Designing a minibinder against a putative restriction endonuclease domain-containing protein

Target (possibly a single domain of the protein): MSITKHVPISVDEYLAEELVSDVKHEYLGGYAYAMAGATNVHNRVAANLLGVLHAQLRGKPCEPFNSDTKVRIEQAAYPRFYYPDGMVVCDPNDPEETFQDRPVLIAEVISESTRRTDDGEKRSAYQTIPTLDVYLVLETESPCVTVHRRTSEGFEIELYEGIDAVIPLSTIEAEVPLQDLYERVQFAK

Starting binder, 93 residues: RDRGYIEIPEDPDSELSQLVFEYRSFLFDIMEYADEDMREEINDALGELFGLLQSPDEESVEEAEDVFEEAQEELKEMDPELYEEVAEEWERR

The two are predicted to dock like this:
């Protein structure tokens, strides 16, 4: 008879609660969604990406962020907040804020178990960010990266496969060798 | 805190979970262009759908379908042109 009905929460309420929460939540359409923890292989790939980008971006204007940094994506009704596995920002928000508005690169580490119903929705939202140049999808089950790269006519897909491949990131003066990205990652056969 | 916070479903691959998140996607597409009255209708539907997802039973799938059908009828009546544009794209999926 009486099922607890969910109601939307405000952005201010979400942000305040997120500061003290034991669990990260993504925020979409007025609702906060709990995030599951990640496997060691997922986190290893994310850490390798951060390490590669950190080394190459030293002394340059752009800087990388890890999965504890929210991205805010403006929408007409409610903004969205996600925690991408990797992010590069060239025009960062105020240091006191808890999110970034203007990433030039976003990366997500994905396995089949994490590619659920939201995968297309999240990708579409990222592509609405005016500053976004590159969206990386990093596989954990093979040394494979899908790159969505902005062109004058939208995003185009590039596929990089194998440990010897190198992803160019010329707009931030960097590159990502898959050998480095997948360091210490073992793949099932 | 429980009223706008969606926990990880016990079975995220269930028919109910897949339907609720698919319906959410349609409703969000409309919400981006909705006026205040349409947003209230969408929020009412979402609240019911997430309630079903958090406390599922044998009838929850049918109830979710009913909630969504009712919302579609209301939204179509409120702004038929917007509804048809989103519905055409959604059905192509």
């Amino acid at each position: 008879m009486s099922i607890t009905k969910h109601v939307p929460i405000s952005v201010d309420e979400y942000l305040a609660e997120e500061l003290v929460s034991d669990v990260k939540h993504e925020y979409l359409g007025g609702y906060a969604y709990a995030m599951a923890g990640a496997t060691n292989v997922h986190n290893r790939v994310a850490a390798n990406l951060l390490g590669v980008l950190h080394a190459q971006l030293r002394g340059k204007p752009c800087e990388p962020f890890n999965s504890d940094t929210k991205v805010r994506i403006e929408q007409a009704a409610y903004p969205r907040f996600y925690y991408p596995d990797g992010m590069v920002v060239c025009d960062p928000n105020d240091p006191e804020e808890t999110f970034q508005d203007r990433p030039v690169l976003i990366a997500e580490v994905i396995s089949e178990s994490t590619r659920r119903t939201d995968d297309g929705e999240k990708r579409s939202a990222y592509q609405t960010i005016p500053t976004l140049d590159v969206y990386l999808v990093l596989e954990t089950e093979s040394p494979c990266v899908t790159v969505h790269r902005r062109t004058s006519e939208g995003f185009e897909i590039e596929l990089y496969e194998g440990i010897d491949a190198v992803i160019p990131l010329s707009t931030i003066e960097a590159e990502v060798p898959l050998q480095d990205l997948y360091e210490r990652v073992q793949f099932a056969k | 805190r429980d009223r706008g916070y969606i926990e990880i479903p016990e079975d995220p691959d269930s028919e109910l979970s897949q339907l609720v998140f698919e319906y959410r996607s349609f409703l969000f597409d409309i919400m981006e262009y909705a006026d205040e009255d349409m947003r209230e209708e969408i929020n009412d539907a979402l609240g019911e759908l997430f309630g079903l997802l958090q406390s599922p039973d044998e009838e929850s799938v049918e109830e979710a379908e009913d909630v969504f059908e009712e919302a579609q009828e209301e939204l179509k009546e409120m702004d038929p042109e917007l509804y048809e544009e989103v519905a055409e794209e959604w059905e192509r999926r």

The binder's N-terminal loop pairs backbone to backbone with the target strand at Ala32 and Ala34. Binder helix 1 lies against target Tyr33, Leu28 and the Gln75 to Tyr78 loop, while helix 2 meets target Tyr31, Lys5 and His6.

All structures here are computed, and each effect on binding reflects a model's assessment of the interface, not a measurement. Every mutant is made from the current lead, initially the starting binder. Residues belong to the binder unless marked as the target's.

1. What does p.Arg24Gln/p.Asn43Asp do? Prediction: binding is essentially unchanged, and neither swap is kept. In helix 1, Gln24 gives up salt bridges to target Asp118 and Glu121 but still hydrogen bonds to target Tyr33. In helix 2, Asp43 adds a hydrogen bond to target Tyr31, which may compensate.

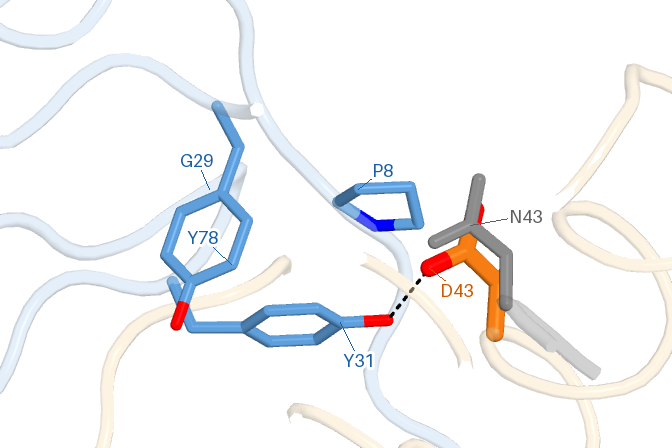
Swap p.Asn43Asp near target Pro8 and Tyr31, with the old side chain gray, the new one orange and target residues blue. Here and below, any dashes link polar atoms that lie close in one sampled model; the text goes by what most predictions agree on, which may be fewer bonds.

2. How does p.Tyr5Leu/p.Pro12Gly fare? Prediction: binding is greatly reduced. In the current lead, loop residue Tyr5 rests against target Ile9, His25 and Ala32, while Pro12 has no stable partner. The mutant cannot be placed reliably on the target. Losing the ring, loosening the loop with glycine, or both could be responsible.

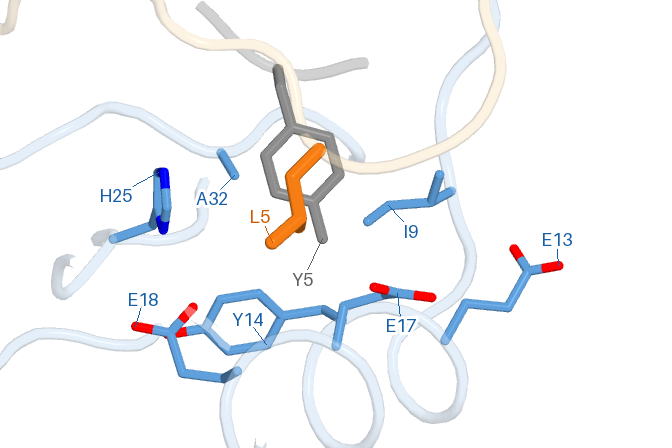
Swap p.Tyr5Leu near target Ile9, His25 and Ala32.

3. What follows from p.Glu32Met/p.Phe50Leu? Prediction: reduced binding. Met32 in helix 1 still touches target Gln75 but lacks glutamate's hydrogen bond to the backbone of target Ala76. Leu50 in helix 2 stays against target Tyr31 and Tyr33 but no longer reaches target His6. Either loss may matter.

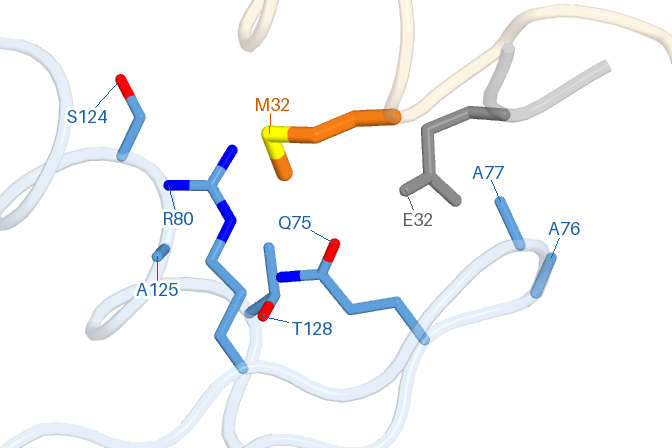
Swap p.Glu32Met beside target Gln75 and Ala76.

4. What about p.Tyr5Arg? Prediction: binding is sharply reduced. Arg5 forms salt bridges with target Glu17 and Glu18 and a hydrogen bond to target His25, but tyrosine's packing against target Ile9 and His25 is gone. Charge pairing seems a poor substitute for a flat ring here.

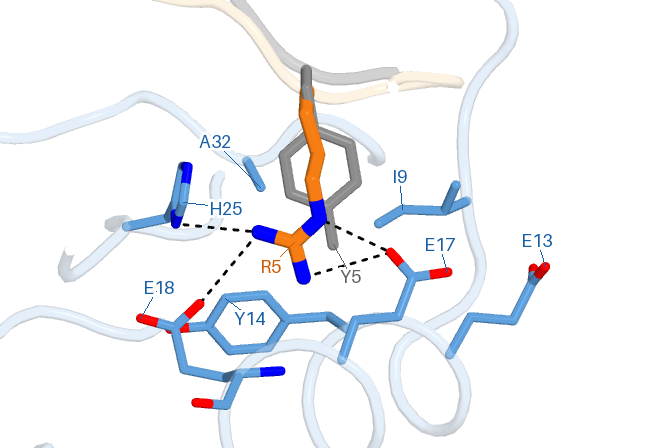
Swap p.Tyr5Arg among target Ile9, Glu17, Glu18 and His25.

5. How does p.Arg24Lys/p.Glu48Tyr compare? Prediction: much reduced binding. Lys24 keeps the salt bridge to target Asp118 but loses the one to target Glu121 and the hydrogen bond to target Tyr33. Tyr48 in helix 2 touches target Ile3 as well as Lys5. Lysine may lack arginine's hydrogen-bonding reach, though Tyr48 could also contribute.

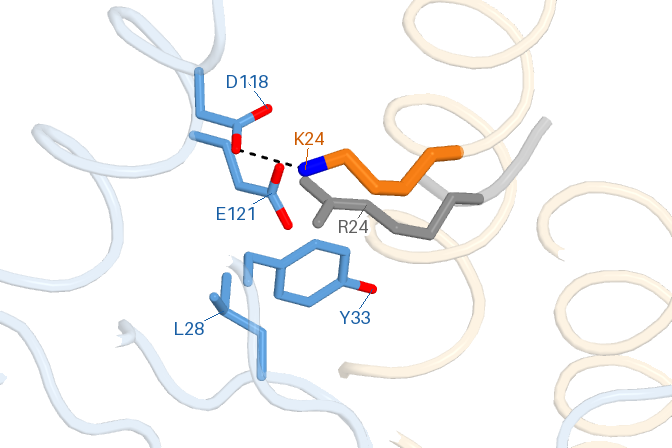
Swap p.Arg24Lys near target Tyr33, Asp118 and Glu121.

6. What is the effect of p.Asp13Tyr? Prediction: binding is strongly reduced. This loop position trades a salt bridge with target Arg116 for packing and a hydrogen bond at target Ser113. Mutant 1 loses the same bridge at no net cost, so the contacts do not fully explain the drop.

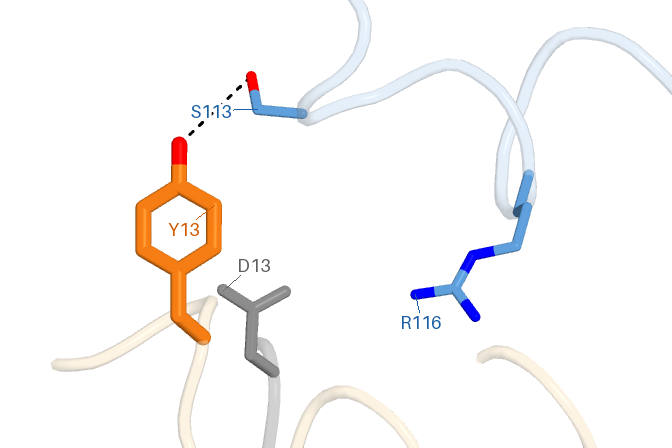
Swap p.Asp13Tyr with target Ser113 and Arg116.

7. What happens with p.Tyr5Arg/p.Phe21Met? Prediction: the pair leaves binding greatly reduced. Arg5 pairs with target Glu17 but loses target Ile9 and Ala32, and Met21 in helix 1 lacks phenylalanine's contact with target Tyr33. Arg5 alone is already costly, so the share of Met21 is unclear.

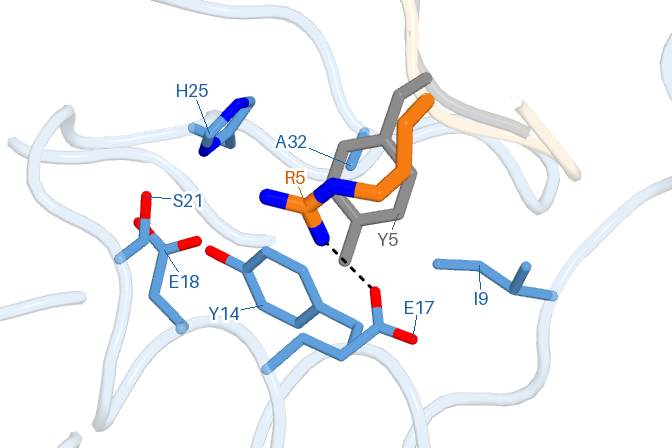
Swap p.Tyr5Arg near target Ile9, Glu17 and His25.

8. What does p.Arg24Met change? Prediction: binding is heavily reduced. Met24 leans on target Tyr31, giving up the salt bridges to target Asp118 and Glu121 and all contact with target Tyr33. Given the glutamine tolerated in mutant 1, suitable polar groups may matter more here than charge.

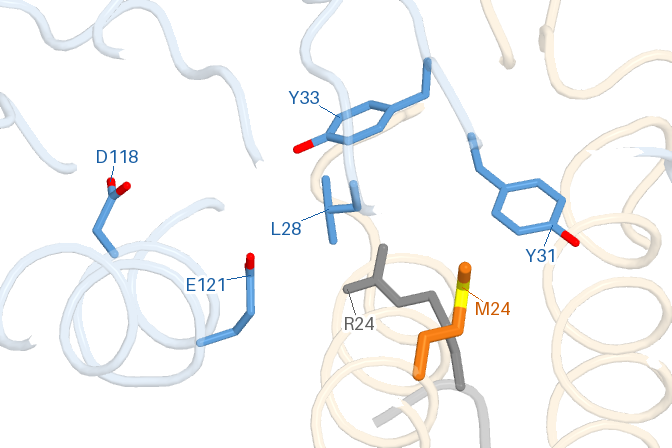
Swap p.Arg24Met among target Tyr31, Tyr33, Asp118 and Glu121.

9. And p.Gly4Ile? Prediction: greatly reduced binding. Gly4 makes a backbone hydrogen bond with target Ala32, whereas the mutant has no dependable bound arrangement. A branched side chain probably crowds the strand pairing or disfavors a backbone shape open to glycine.

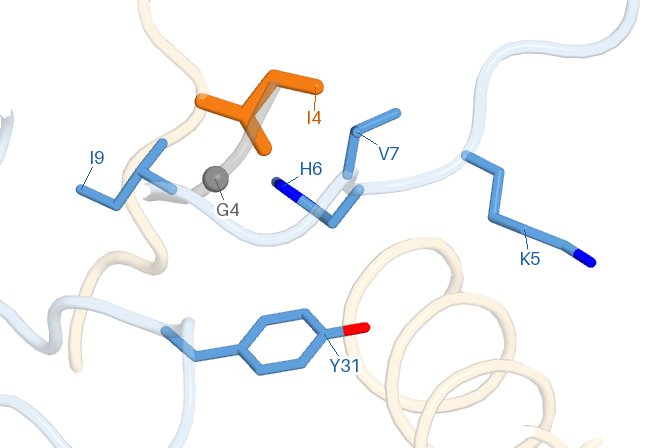
Swap p.Gly4Ile near target His6, Val7, Ile9 and Tyr31.

10. How does p.Arg1Glu fare? Prediction: binding is improved, and this mutant becomes the current lead. Arg1 has no lasting contact, but Glu1 rests on target Val7. Asp2 gains backbone hydrogen bonds with target Lys5 and Val7, and Tyr5 hydrogen bonds to target Glu17. Reversing the charge may help the loop settle beside the positive target Lys5.

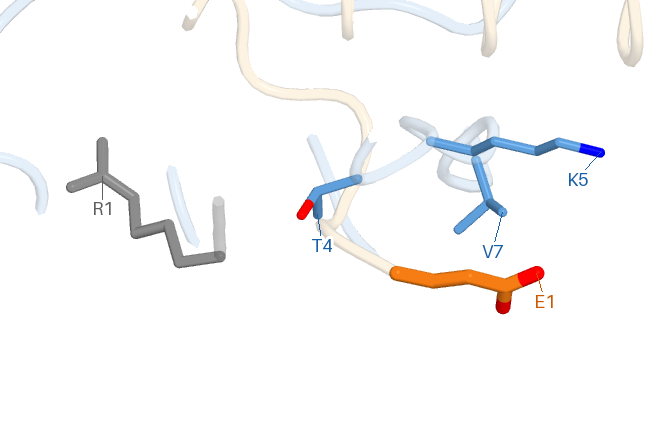
Swap p.Arg1Glu near target Thr4, Lys5 and Val7, with the old binder overlaid on the new pose.

11. What follows from p.Ser25Asp/p.Phe28Ile? Prediction: improved binding, so both helix 1 swaps join the current lead. Ile28 touches target Leu28 and Gly29 as phenylalanine does. Ser25 has no regular partner, while Asp25 approaches the like-charged target Glu121, and Arg24 loses its hydrogen bond to target Tyr33. These contacts do not explain the gain.

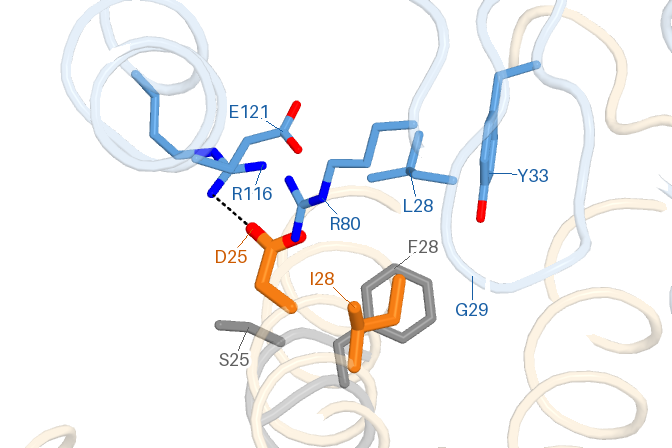
Swaps p.Ser25Asp/p.Phe28Ile near target Leu28, Gly29 and Glu121.

12. What does p.Glu59Asp do? Prediction: binding is about unchanged, and the current lead stands. Neither acid at this helix 3 position makes consistent contact with the target, which probably explains why length matters little.

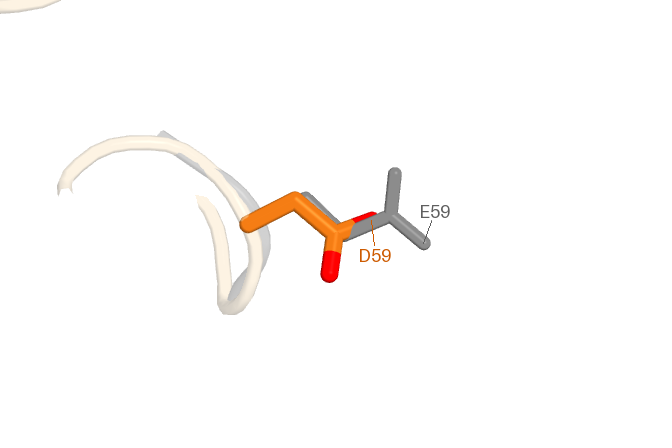
Swap p.Glu59Asp, with no target residue near enough to draw.

13. What about p.Glu1Arg/p.Phe21Met? Prediction: binding is sharply reduced. Arg1 leaves target Val7, and the bonds from Asp2 to target Lys5 and from Tyr5 to target Glu17 disappear, undoing gains of mutant 10. Met21 only grazes target Tyr33, so lost aromatic packing may add to the cost.

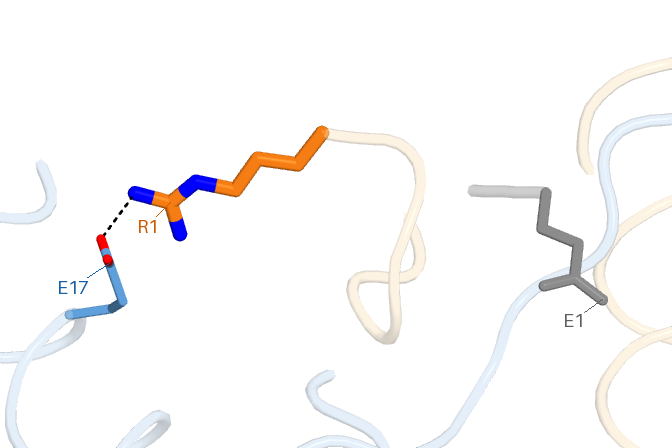
Swap p.Glu1Arg with target Glu17, the old binder overlaid on the new pose.

14. How does p.Tyr5Ser/p.Leu52Phe compare? Prediction: strongly reduced binding. Ser5 loses target Ile9 and Glu17 and merely brushes target His25 and Ala32. Phe52 in helix 2 touches target Ile3, as leucine does. The missing tyrosine ring is the likelier cause, though the swaps are not separated.

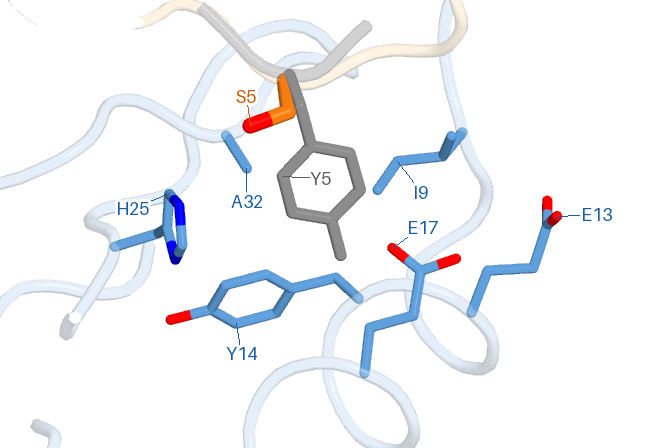
Swap p.Tyr5Ser among target Ile9, Glu17, His25 and Ala32.

15. What happens with p.Met31Thr/p.Arg39Asp? Prediction: together they leave binding much reduced. Met31 in helix 1 lies against target Ala77 and Tyr78, and Arg39 in helix 2 against target Ala77. Thr31 scarcely meets that loop and Asp39 has no sustained contact, suggesting that these side chains are too short.

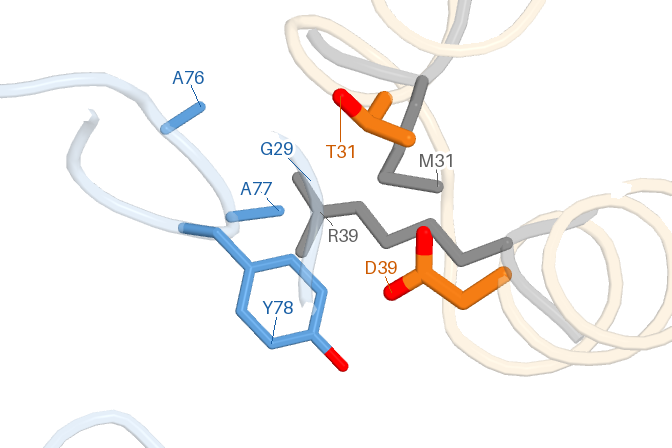
Swaps p.Met31Thr/p.Arg39Asp near target Ala76, Ala77 and Tyr78.

16. What is the effect of p.Ile6Met/p.Leu52Val? Prediction: binding is improved, and both swaps enter the current lead. Loop position 6 shifts its packing from target His6, Tyr31 and Tyr33 to target Tyr33 and Ala34, and trades a backbone hydrogen bond with target Ala34 for one with target His25. Tyr5 now hydrogen bonds to target Glu18, His25 and the Glu17 backbone. Val52 retains contact with target Ile3. Unbranched methionine may let the loop seat better.

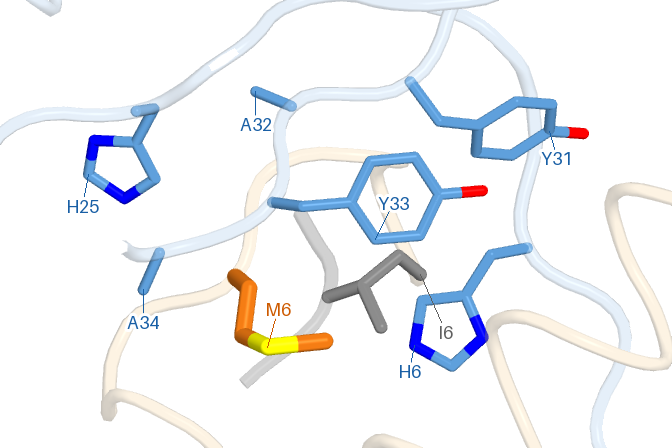
Swap p.Ile6Met near target His25, Tyr33 and Ala34.

17. What does p.Asp2Asn do? Prediction: binding remains effectively unchanged, so Asp2 stays. Both residues touch target Thr4 and His6 and pair with the backbone of target Val7, contacts that apparently need no negative charge.

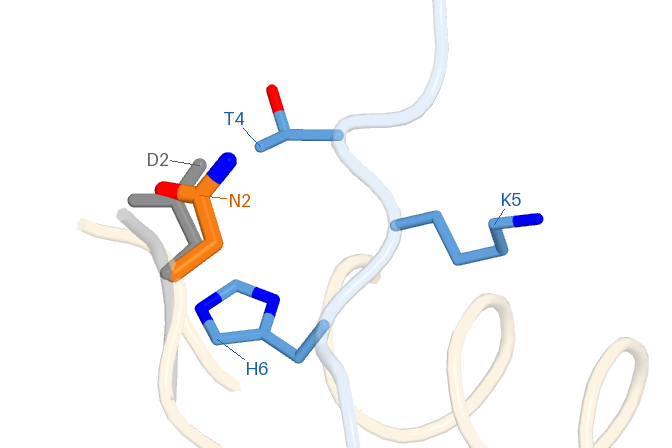
Swap p.Asp2Asn beside target Thr4, Lys5 and His6.

18. How does p.Met6Ile/p.Glu41Tyr fare? Prediction: reduced binding. Ile6 resumes its earlier contacts, and Tyr5 loses the hydrogen bonds gained in mutant 16. Position 41 in helix 2 has no steady partner either way. This supports a role for Met6 without isolating it.

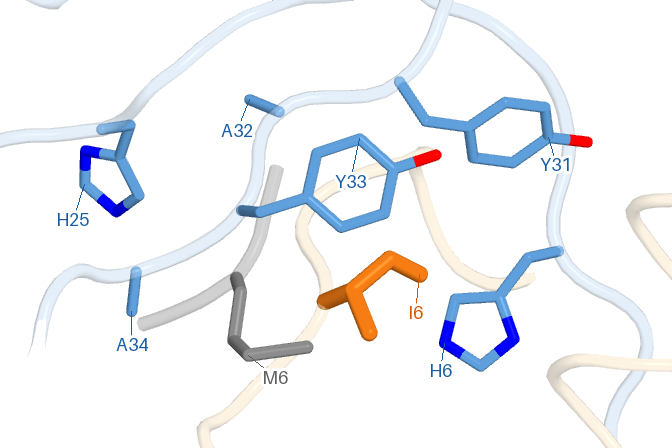
Swap p.Met6Ile near target His6, Tyr31 and Tyr33.

The best design is mutant 16, carrying p.Arg1Glu/p.Ile6Met/p.Ser25Asp/p.Phe28Ile/p.Leu52Val, with predicted binding greatly improved over the start and a confidently modelled interface.

Final sequence: EDRGYMEIPEDPDSELSQLVFEYRDFLIDIMEYADEDMREEINDALGELFGVLQSPDEESVEEAEDVFEEAQEELKEMDPELYEEVAEEWERR

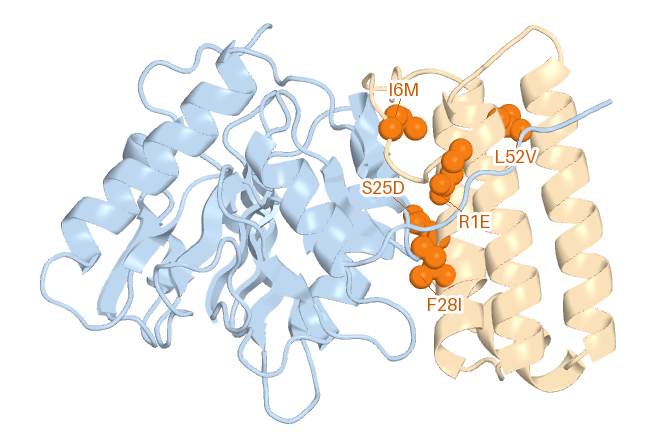
The final complex, with the target pale blue, the binder pale orange and side chains that differ from the start as orange spheres.

Against this target, the predictions favor a closely fitted N-terminal loop: glutamate over arginine at position 1, glycine at 4 for backbone pairing, tyrosine at 5 against target Ile9, His25 and Ala32, probably methionine at 6, and aspartate over tyrosine at 13.

On the helices, where most evidence comes from paired swaps, they favor aromatic Phe21 and Phe50 and polar Arg24 around target Tyr33, Asp25 together with Ile28, and the long Met31, Glu32 and Arg39 reaching the target loop around Ala77. Positions 2 and 59 tolerate conservative swaps. The predictions argue against a bulky branched residue at 4, losing the ring at 5 even in exchange for salt bridges, methionine at 24, and shortening 31 and 39 together.